Mutating a nanobody against a CARD domain-containing protein

The target, a CARD domain-containing protein from Mastacembelus armatus, had this sequence: MYVFLILTDQTSWAQFVQDVSEQVLNQLLDSLLQQGVINQEEMESARAETRADRARAVIDTVRRKGTEASSVLIDSLCQLDPHVFQNLGPDVK

The starting nanobody had this one: QVQLQESGGGLVQAGGSLRLSCAASGSDFLNVVMGWYRQAPGKEREFVATITNYGSTNYADSVKGRFTISRDNAKNTVYLQMNSLKPEDTAVYYCAVLYLSPSGGRPPEIYWGQGTQVTVSS

This is the structural model for those sequences.
């Protein structure tokens, strides 16, 4: 899982979108709503998408909302997926 | 710019303990994740442990139960307590820090320390 790379490297967007499970993605959305990072309209819009488009929409929405929103996303993914940082290597810039 | 100062490495016998420290300075960016990676000779750098600014931790399976990561947000410093050390833990340990831009429009940046040698003899 490449959340770190998704925020730093565009090629890793495809990896996150391809790899994230429906369950993790829905739990992530619920956490973001509860913490006030996204609102109900954004939640409903995201849930109307296919899994891949939903994953992309979450990343885009959080990035537009700024640094604290991004830190909540990162923390939430770390809680939901303990392996999220395992592939952060020396080729990350 | 961002500076990472690592300390605490050294030579220790199997079964022993070491505590690594890494202090980060020189940025007004938000330091969201701090962590430790290690690289043994002839091998690729591997994940050891990370901790977020909210305190969520992740560990490599090979170190769970033996290593503990912690951080002091006021000092912008991360620690790695390494217990029950094995010869297989021998490596250069690198501090890594993820910073988020204050504006949120720039990509996050990852900074790496120079590394500190940990050698575990049998």
């Amino acid at each position: 899982m490449y959340v770190f790379l998704i925020l730093t490297d565009q090629t890793s967007w495809a990896q996150f979108v391809q790899d994230v499970s429906e369950q993790v993605l829905n739990q992530l959305l619920d956490s973001l709503l509860q913490q006030g990072v996204i609102n109900q309209e954004e939640m409903e819009s995201a849930r109307a998408e296919t899994r891949a488009d939903r994953a992309r929409a979450v990343i885009d929405t959080v990035r537009r909302k700024g640094t604290e929103a991004s830190s909540v996303l990162i923390d939430s993914l770390c809680q939901l997926d303990p392996h999220v940082f395992q592939n952060l290597g020396p080729d990350v810039k | 710019q961002v500076q990472l100062q690592e300390s605490g490495g050294g030579l220790v016998q199997a079964g022993g303990s070491l505590r690594l420290s890494c202090a980060a300075s020189g940025s007004d960016f938000l330091n969201v994740v701090m962590g430790w990676y290690r690289q043994a000779p002839g091998k690729e750098r591997e994940f050891v442990a990370t901790i977020t600014n909210y305190g969520s931790t992740n560990y490599a399976d090979s170190v769970k139960g033996r290593f503990t990561i912690s951080r002091d947000n006021a000092k912008n410093t991360v620690y790695l307590q390494m217990n029950s050390l094995k010869p297989e833990d021998t490596a250069v340990y690198y501090c890594a820090v993820l910073y988020l831009s204050p504006s949120g429009g720039r990509p996050p940046e990852i900074y790496w320390g120079q590394g500190t040698q940990v050698t575990v003899s049998s």

The site centred on a target helix bearing Thr67, Ser71, Ile74, Asp75 and Cys78, which met the binder's CDR loops. Beside it, the target's loop residues Phe85 and Leu88 met the framework, and Leu7 and Thr8 met CDR3. Numbering runs sequentially along each chain, without an antibody scheme.

Every structure and binding outcome here was computed, not measured. Each mutant was built on the best design so far, the reference, and compared with it.

We began with Arg106Gln/Pro108Leu/Ile110Ser in the binder's CDR3. Arg106 had no steady partner, Pro108 lay on target Leu7 and Thr8, and Ile110 on Phe4, Thr8 and Leu88. This mutant's predicted binding outperformed the starting design's, and it became the reference. Leu108 reached target Ile74, Ser110 only grazed Gly89, and Gln106 remained free. Leucine against a hydrophobic helix residue may have helped, though the mutations were not separated.

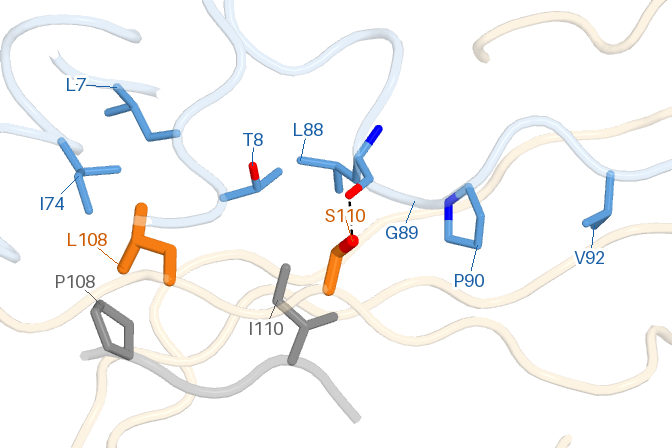
Pro108Leu/Ile110Ser near target Leu7, Thr8, Ile74 and Gly89, with old side chains gray, new ones orange and target residues blue. Throughout, dashed lines are the polar contacts of just the one model drawn; the text goes by what most predictions agree on, which may be fewer bonds.

Next came Ser56Asn/Gly105Asp. Ser56 had hydrogen-bonded to target Asp75 and Gln79, and the backbone of Gly105 to Arg63. The sequence was predicted to bind more loosely. No reliable pose emerged, so we can only suspect that the larger side chains disturbed those bonds.

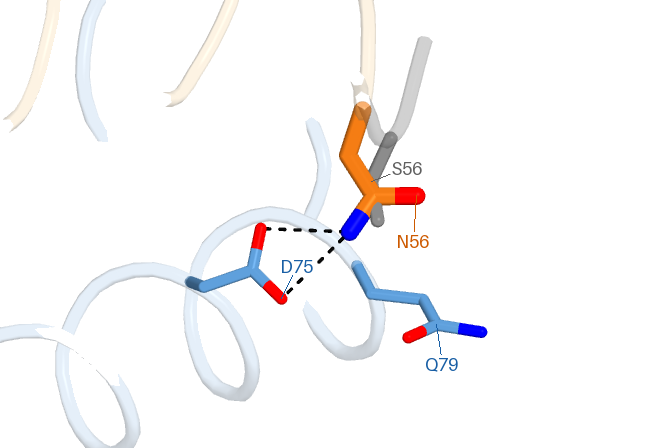
Ser56Asn beside target Asp75 and Gln79.

Consider Leu98Glu/Gly104Leu/Gly105Leu/Ser110Arg. Leu98 had rested on target Phe85 and Leu88, Gly104 had brushed Arg63, Gly66 and Thr67, Gly105 had bonded to Arg63, and Ser110 had skimmed Gly89. The combination greatly worsened predicted binding and left the pose uncertain. A charge on a hydrophobic patch could have been costly, as could losing flexible glycines.

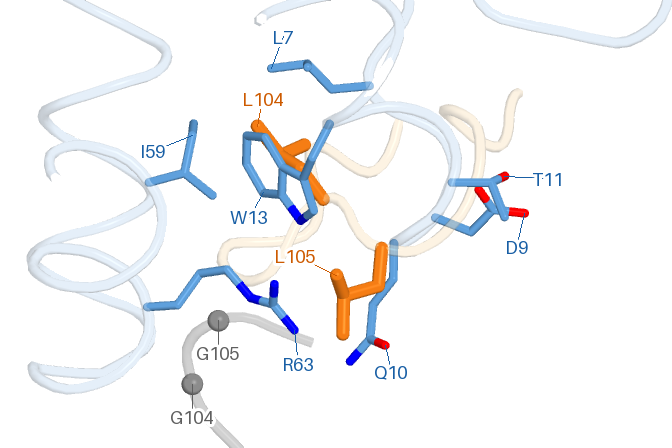
Gly104Leu/Gly105Leu laid onto the earlier pose, near target Leu7, Trp13 and Arg63.

In Val32Ala/Leu100Ile, both original residues had touched target Ser71 and Ile74, with Leu100 also covering Thr67 and Ser70. Predicted affinity fell steeply, and the binder could not be placed with confidence. Shortening residue 32 while reshaping residue 100 may have weakened their shared grip on the helix.

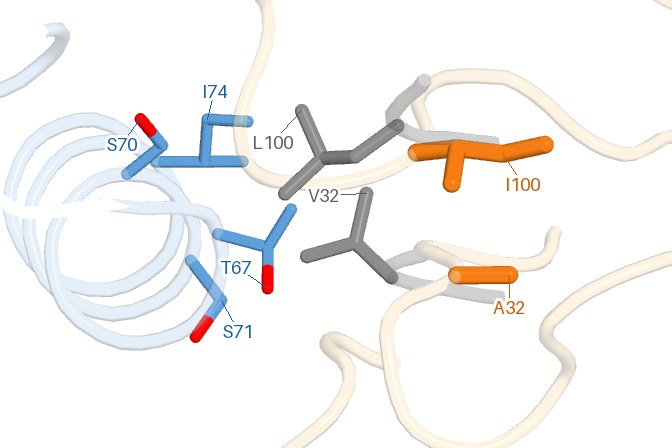
Val32Ala/Leu100Ile laid onto the earlier pose, with target Thr67, Ser70, Ser71 and Ile74.

Then came Leu30Val/Leu98Phe/Gly105Tyr/Pro107Val. Leu30 had grazed target Thr67 and Ser71, Leu98 had met Phe85 and Leu88, Gly105 had bonded to Arg63, and Pro107 had touched Asp9. Its modelled binding underperformed the reference's. The pose shifted, with Tyr105 against target Phe16 and Leu77, Phe98 and Val107 on Leu88, and Val30 on Tyr2 and Thr67. The new packing apparently did not repay the loss of binder Val32's contact with Ile74 and framework Tyr37's bond to the Phe85 backbone.

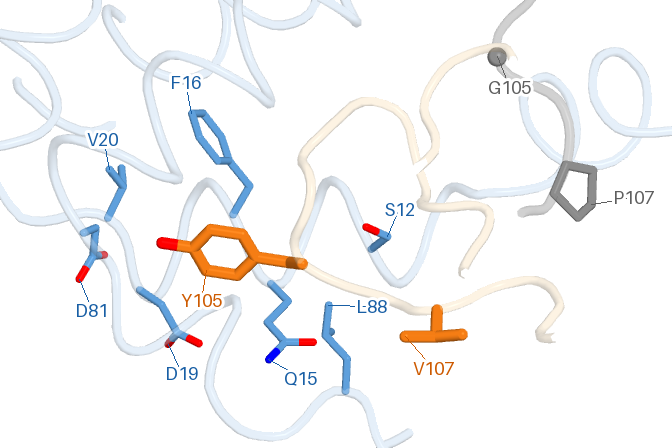
Gly105Tyr/Pro107Val near target Gln15, Phe16, Asp19 and Leu88, with the old binder laid onto the new pose.

Leu30Tyr/Thr52Arg/Asn58Leu/Leu108Phe touched all three CDRs. Leu30 had skimmed the target helix, Thr52 had bonded to Asp75 and packed against Cys78, Asn58 had met Pro82, and Leu108 Ile74. This sequence was expected to bind far more loosely, and it gave no dependable pose. Arginine can pair with aspartate, but it may have been too long for threonine's place.

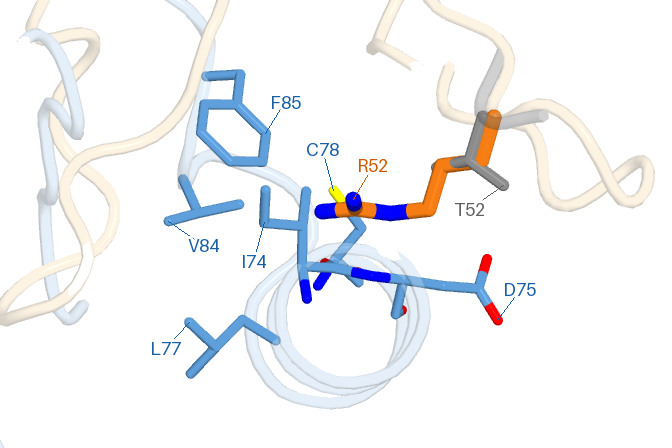
Thr52Arg laid onto the earlier pose, near target Asp75, Cys78 and Phe85.

Now take Ser56Thr/Pro107Ala, replacing the serine bonded to target Asp75 and Gln79 and the proline on Asp9. The pair improved predicted binding and became the reference. Thr56 kept the Asp75 bond and packed against Cys78 and Gln79, plausibly because it retains a hydroxyl while adding a methyl. Ala107 had no steady partner, but removing proline may have freed the loop, since binder Gln106 now bonded through its backbone to target Trp13 and touched Thr67.

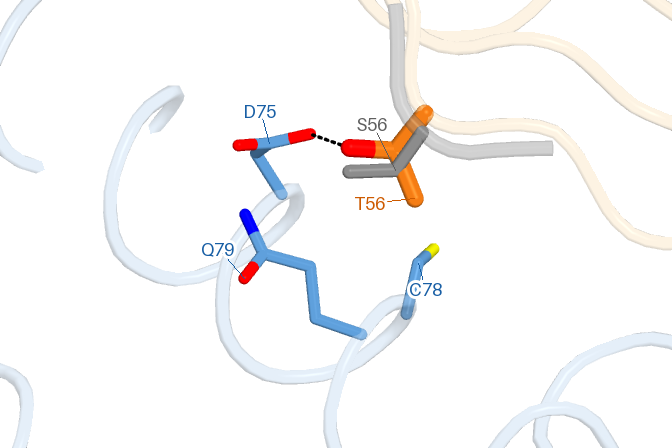
Ser56Thr with target Asp75, Cys78 and Gln79.

In Tyr54Leu/Tyr99Val/Leu100Ile/Gly104Arg, Tyr54 had bonded to target Ser71 and covered Val72 and Asp75, and Leu100 had spanned Thr67, Ser70, Ser71 and Ile74. The other two had no steady contacts. Computed affinity rose, and this became the reference. Leu54 kept Val72 and Asp75, Ile100 kept all but Ile74, Val99 stayed free, and Arg104 brushed Arg63. The gain may have come through the framework, where Tyr37 reached target Leu7, and Arg45 exchanged Pro90 for Leu88 and Val92. Isoleucine was tolerated at 100 here, casting suspicion on Val32Ala in the earlier pair.

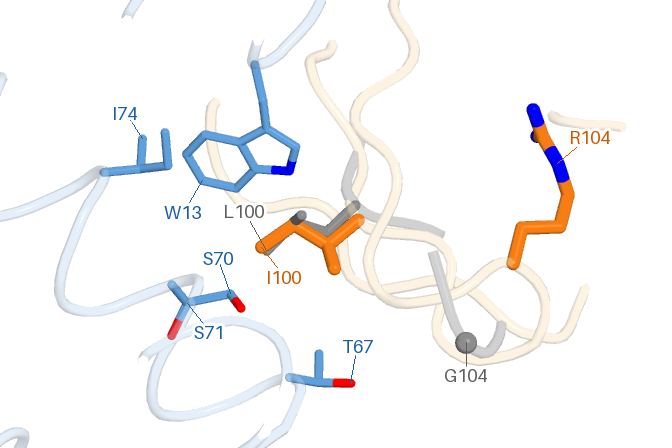
Leu100Ile/Gly104Arg near target Trp13, Thr67, Ser70, Ser71 and Ile74.

We turned to Thr56Arg/Leu98Arg/Ser110Tyr. Thr56 had bonded to target Asp75, Leu98 now lay against Leu7, Thr11 and Phe85, and Ser110 bonded to the Thr8 backbone. Predicted binding fell short of the reference's. Arg56 formed a salt bridge with Asp75, and Tyr110 bonded to the Asn87 backbone, but the pose moved and both Arg98 and binder Tyr37 lost target Leu7. The salt bridge seemingly could not offset the lost hydrophobic packing.

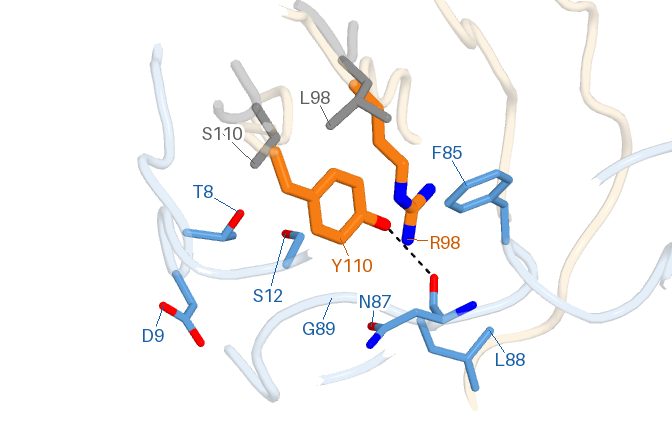
Leu98Arg/Ser110Tyr near target Thr8, Phe85, Asn87 and Gly89.

Val97Phe/Gly105Trp/Gln106Thr/Leu108Val stayed within CDR3. Val97 had grazed target Leu7, Gly105 had bonded to Arg63, Gln106 to Trp13 and Thr67, and Leu108 had packed against Ser12, Trp13 and Ile74. The sequence bound much more loosely in the prediction. It took a different pose, with Trp105 among target Phe16, Val24, Leu28 and Leu77, Thr106 barely reaching Val84, and Phe97 and Val108 unengaged. Tryptophan's new patch probably came at the expense of the loop's former anchors.

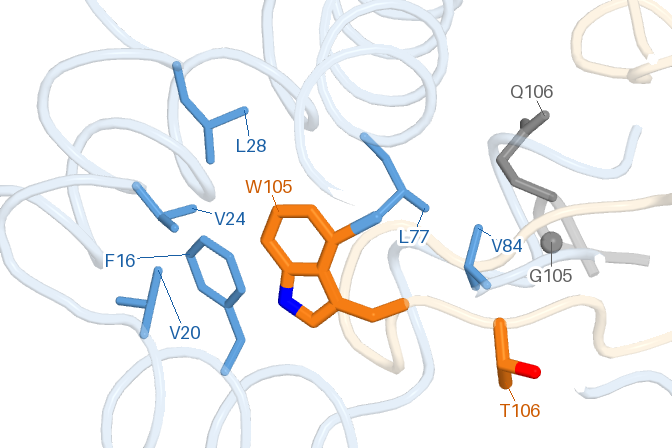
Gly105Trp/Gln106Thr near target Phe16, Val24, Leu28, Leu77 and Val84, with the old binder laid onto the new pose.

Consider next Asn58Phe/Tyr59Ser/Leu108Phe. Asn58 had bonded to the backbone of target Cys78 and touched Pro82, Tyr59 had brushed Gln86, and Leu108 had met Ser12, Trp13 and Ile74. These mutations sharply worsened modelled binding. Phe58 packed against Pro82, His83 and Gln86 without the bond, Ser59 was unengaged, and Phe108 kept Trp13 and Ile74. The rings may have displaced the binder, whose framework lost target Leu7, Val92 and Lys93.

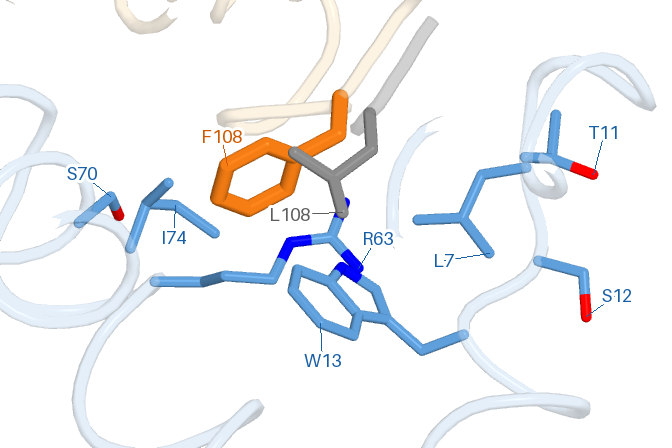
Leu108Phe near target Ser12, Trp13 and Ile74.

In Val32Ser/Thr50Trp/Asn53Ser/Ile100Tyr, Val32 had packed against target Ser71 and Ile74, and Ile100 against Thr67, Ser70 and Ser71. Thr50 had only grazed Phe85, and Asn53 Ser71. Expected affinity dropped a long way. Ser32 lost its contacts and Ser53 changed little, while Trp50 reached Cys78, Pro82 and Phe85, and Tyr100 reached Trp13 and Val62. The pose shifted, suggesting that new bulk was a poor substitute for valine's fit.

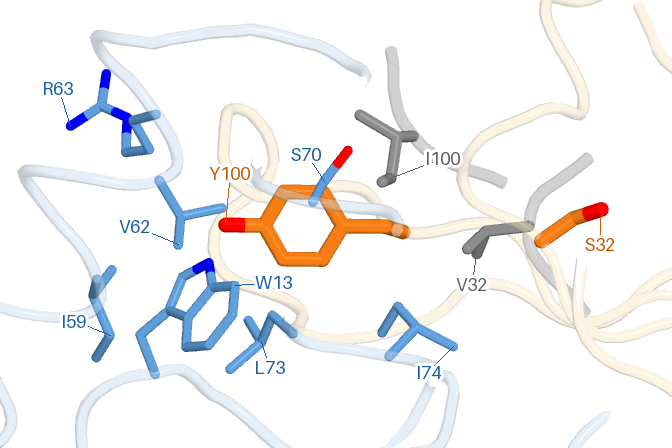
Val32Ser/Ile100Tyr near target Trp13, Val62, Ser70 and Ile74.

Thr50Ala/Thr52Ile removed two hydroxyls, from the threonine near target Phe85 and the one bonded to Asp75. Its predicted binding trailed the reference's. Both new residues touched Phe85, and Ile52 also met Asp75, Cys78 and Gln79, but the pose shifted and binder Arg45 lost Leu88, Val92 and Lys93. Extra packing probably did not replace the hydrogen bond to the aspartate.

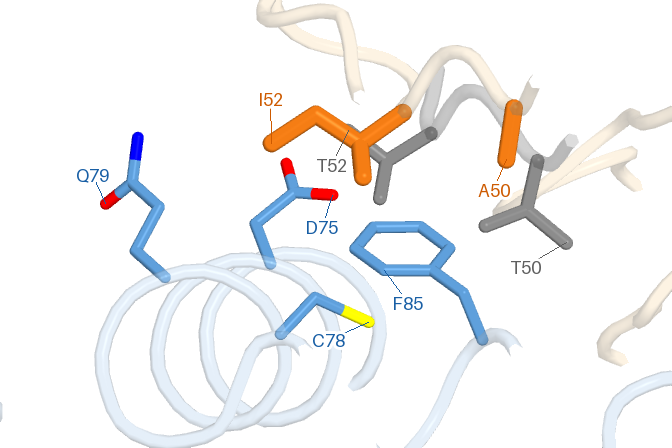
Thr50Ala/Thr52Ile with target Asp75, Cys78, Gln79 and Phe85.

With Asn53Ala/Thr56Tyr/Ala107Leu, Asn53 had skimmed target Ser71, Thr56 had bonded to Asp75, and Ala107 had brushed Trp13 and Arg63. The sequence was predicted to bind far more loosely, with no trustworthy pose to inspect. Tyrosine keeps a hydroxyl, but perhaps held it too far out for Asp75.

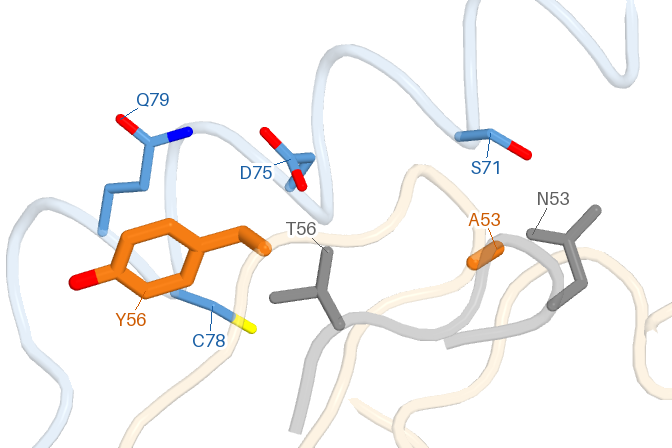
Asn53Ala/Thr56Tyr laid onto the earlier pose, with target Ser71, Asp75, Cys78 and Gln79.

Take Leu30Tyr/Asn53Leu, where Leu30 had rested on target Thr67 and Asn53 had barely reached Ser71. The pair worsened computed binding. Tyr30 added Ser71 and Leu53 still only grazed it, so the local contacts did not explain the result. Elsewhere, binder Arg45 and Asn58 lost their bonds to the target backbone.

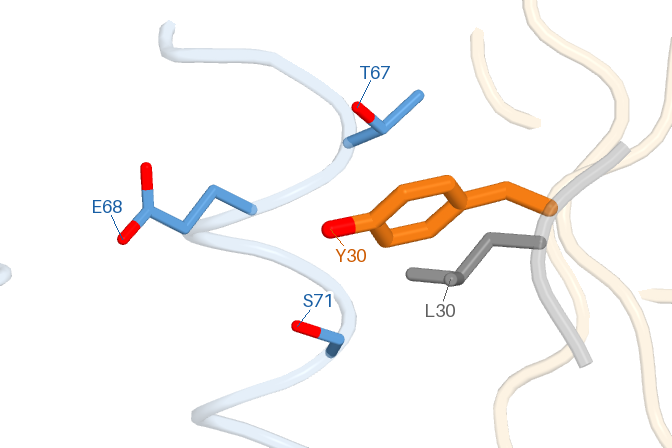
Leu30Tyr near target Thr67, Glu68 and Ser71.

In Asn58Met/Leu98Gln/Pro102Ser/Gln106Met, Asn58 had bonded to target Cys78, Leu98 had met Leu7, Thr11 and Phe85, Pro102 had brushed Thr67, and Gln106 had bonded to Thr67 and Trp13. Predicted affinity declined. Met106 kept its packing and backbone bond but lost the Thr67 bond, and Met58 touched Pro82 and Phe85 without bonding to Cys78. Gln98 gave up Phe85 and bonded to the Ile6 backbone, while Ser102 changed little. The amides at 58 and 106 may have supplied bonds that methionine could not.

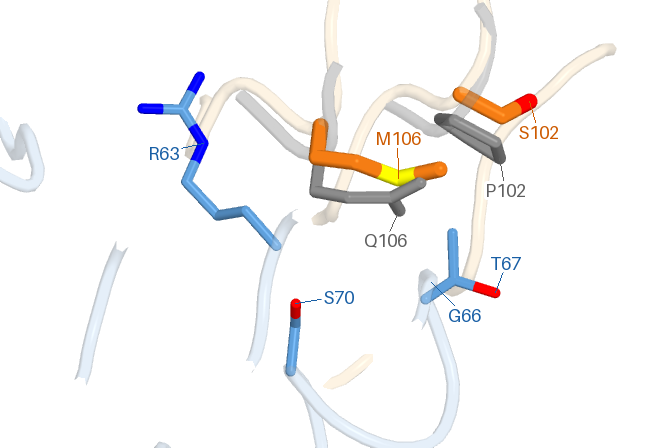
Pro102Ser/Gln106Met with target Arg63, Gly66, Thr67 and Ser70.

Then there was Val32Gly/Leu108Ser/Ser110Thr. Val32 and Leu108 had both packed against target Ile74, and Ser110 had bonded to the Thr8 backbone. Modelled binding fell far below the reference's. In a shifted pose, Gly32 had no steady contact, Ser108 moved to Leu7 and Thr8, and Thr110 merely grazed Leu88. Binder Ile100 picked up Ile74, but apparently could not replace the lost hydrophobic side chains.

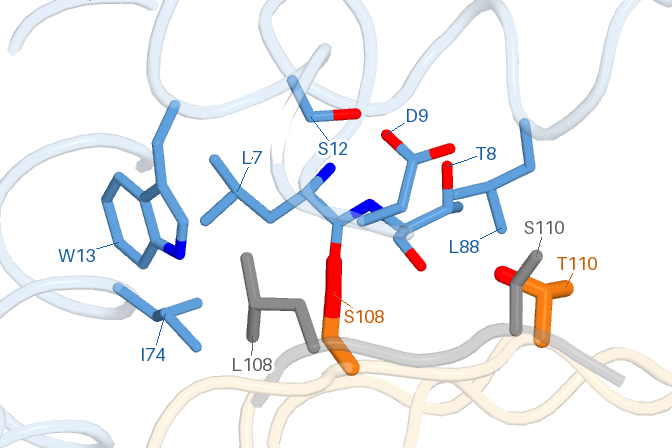
Leu108Ser/Ser110Thr near target Leu7, Thr8, Trp13, Ile74 and Leu88.

The best design overall therefore carried Tyr54Leu/Ser56Thr/Tyr99Val/Leu100Ile/Gly104Arg/Arg106Gln/Pro107Ala/Pro108Leu/Ile110Ser. It was predicted to bind far better than the start, although its modelled interface earned only moderate confidence.

Its sequence was: QVQLQESGGGLVQAGGSLRLSCAASGSDFLNVVMGWYRQAPGKEREFVATITNLGTTNYADSVKGRFTISRDNAKNTVYLQMNSLKPEDTAVYYCAVLVISPSRGQALESYWGQGTQVTVSS

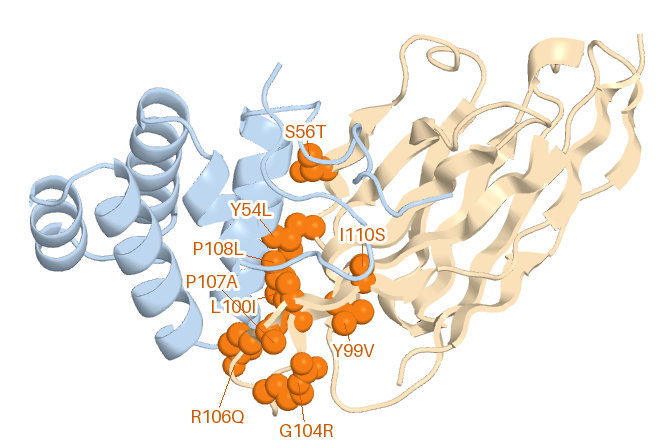
The whole final complex, with the target pale blue, the binder pale orange and side chains that differ from the start as orange spheres.

So what did this target want? Mutations always came in groups, so each preference is an inference. The predictions favored medium-sized aliphatic side chains on the binder: Val32 and Leu108 on target Ile74, Leu98 against Leu7 and Phe85, and Leu54 and Ile100 along the helix. They favored compact hydroxyl residues, Thr52 and Thr56, at target Asp75, and amides at 58 and 106 for the Cys78 backbone and Thr67. Binder Gly105 and Ser110 bonded to target Arg63 and Thr8, while framework Tyr37, Arg45 and Trp112 covered Leu88 and nearby loop residues.

The predictions disfavored mutants that shrank binder Val32, replaced Gly105 or Leu98, moved away from leucine at 108, or put long or aromatic side chains at 52, 56 or 58. Above all, they favored keeping the helix and framework contacts together, since even a new salt bridge or aromatic patch did not pay when the binder moved and gave up existing contacts.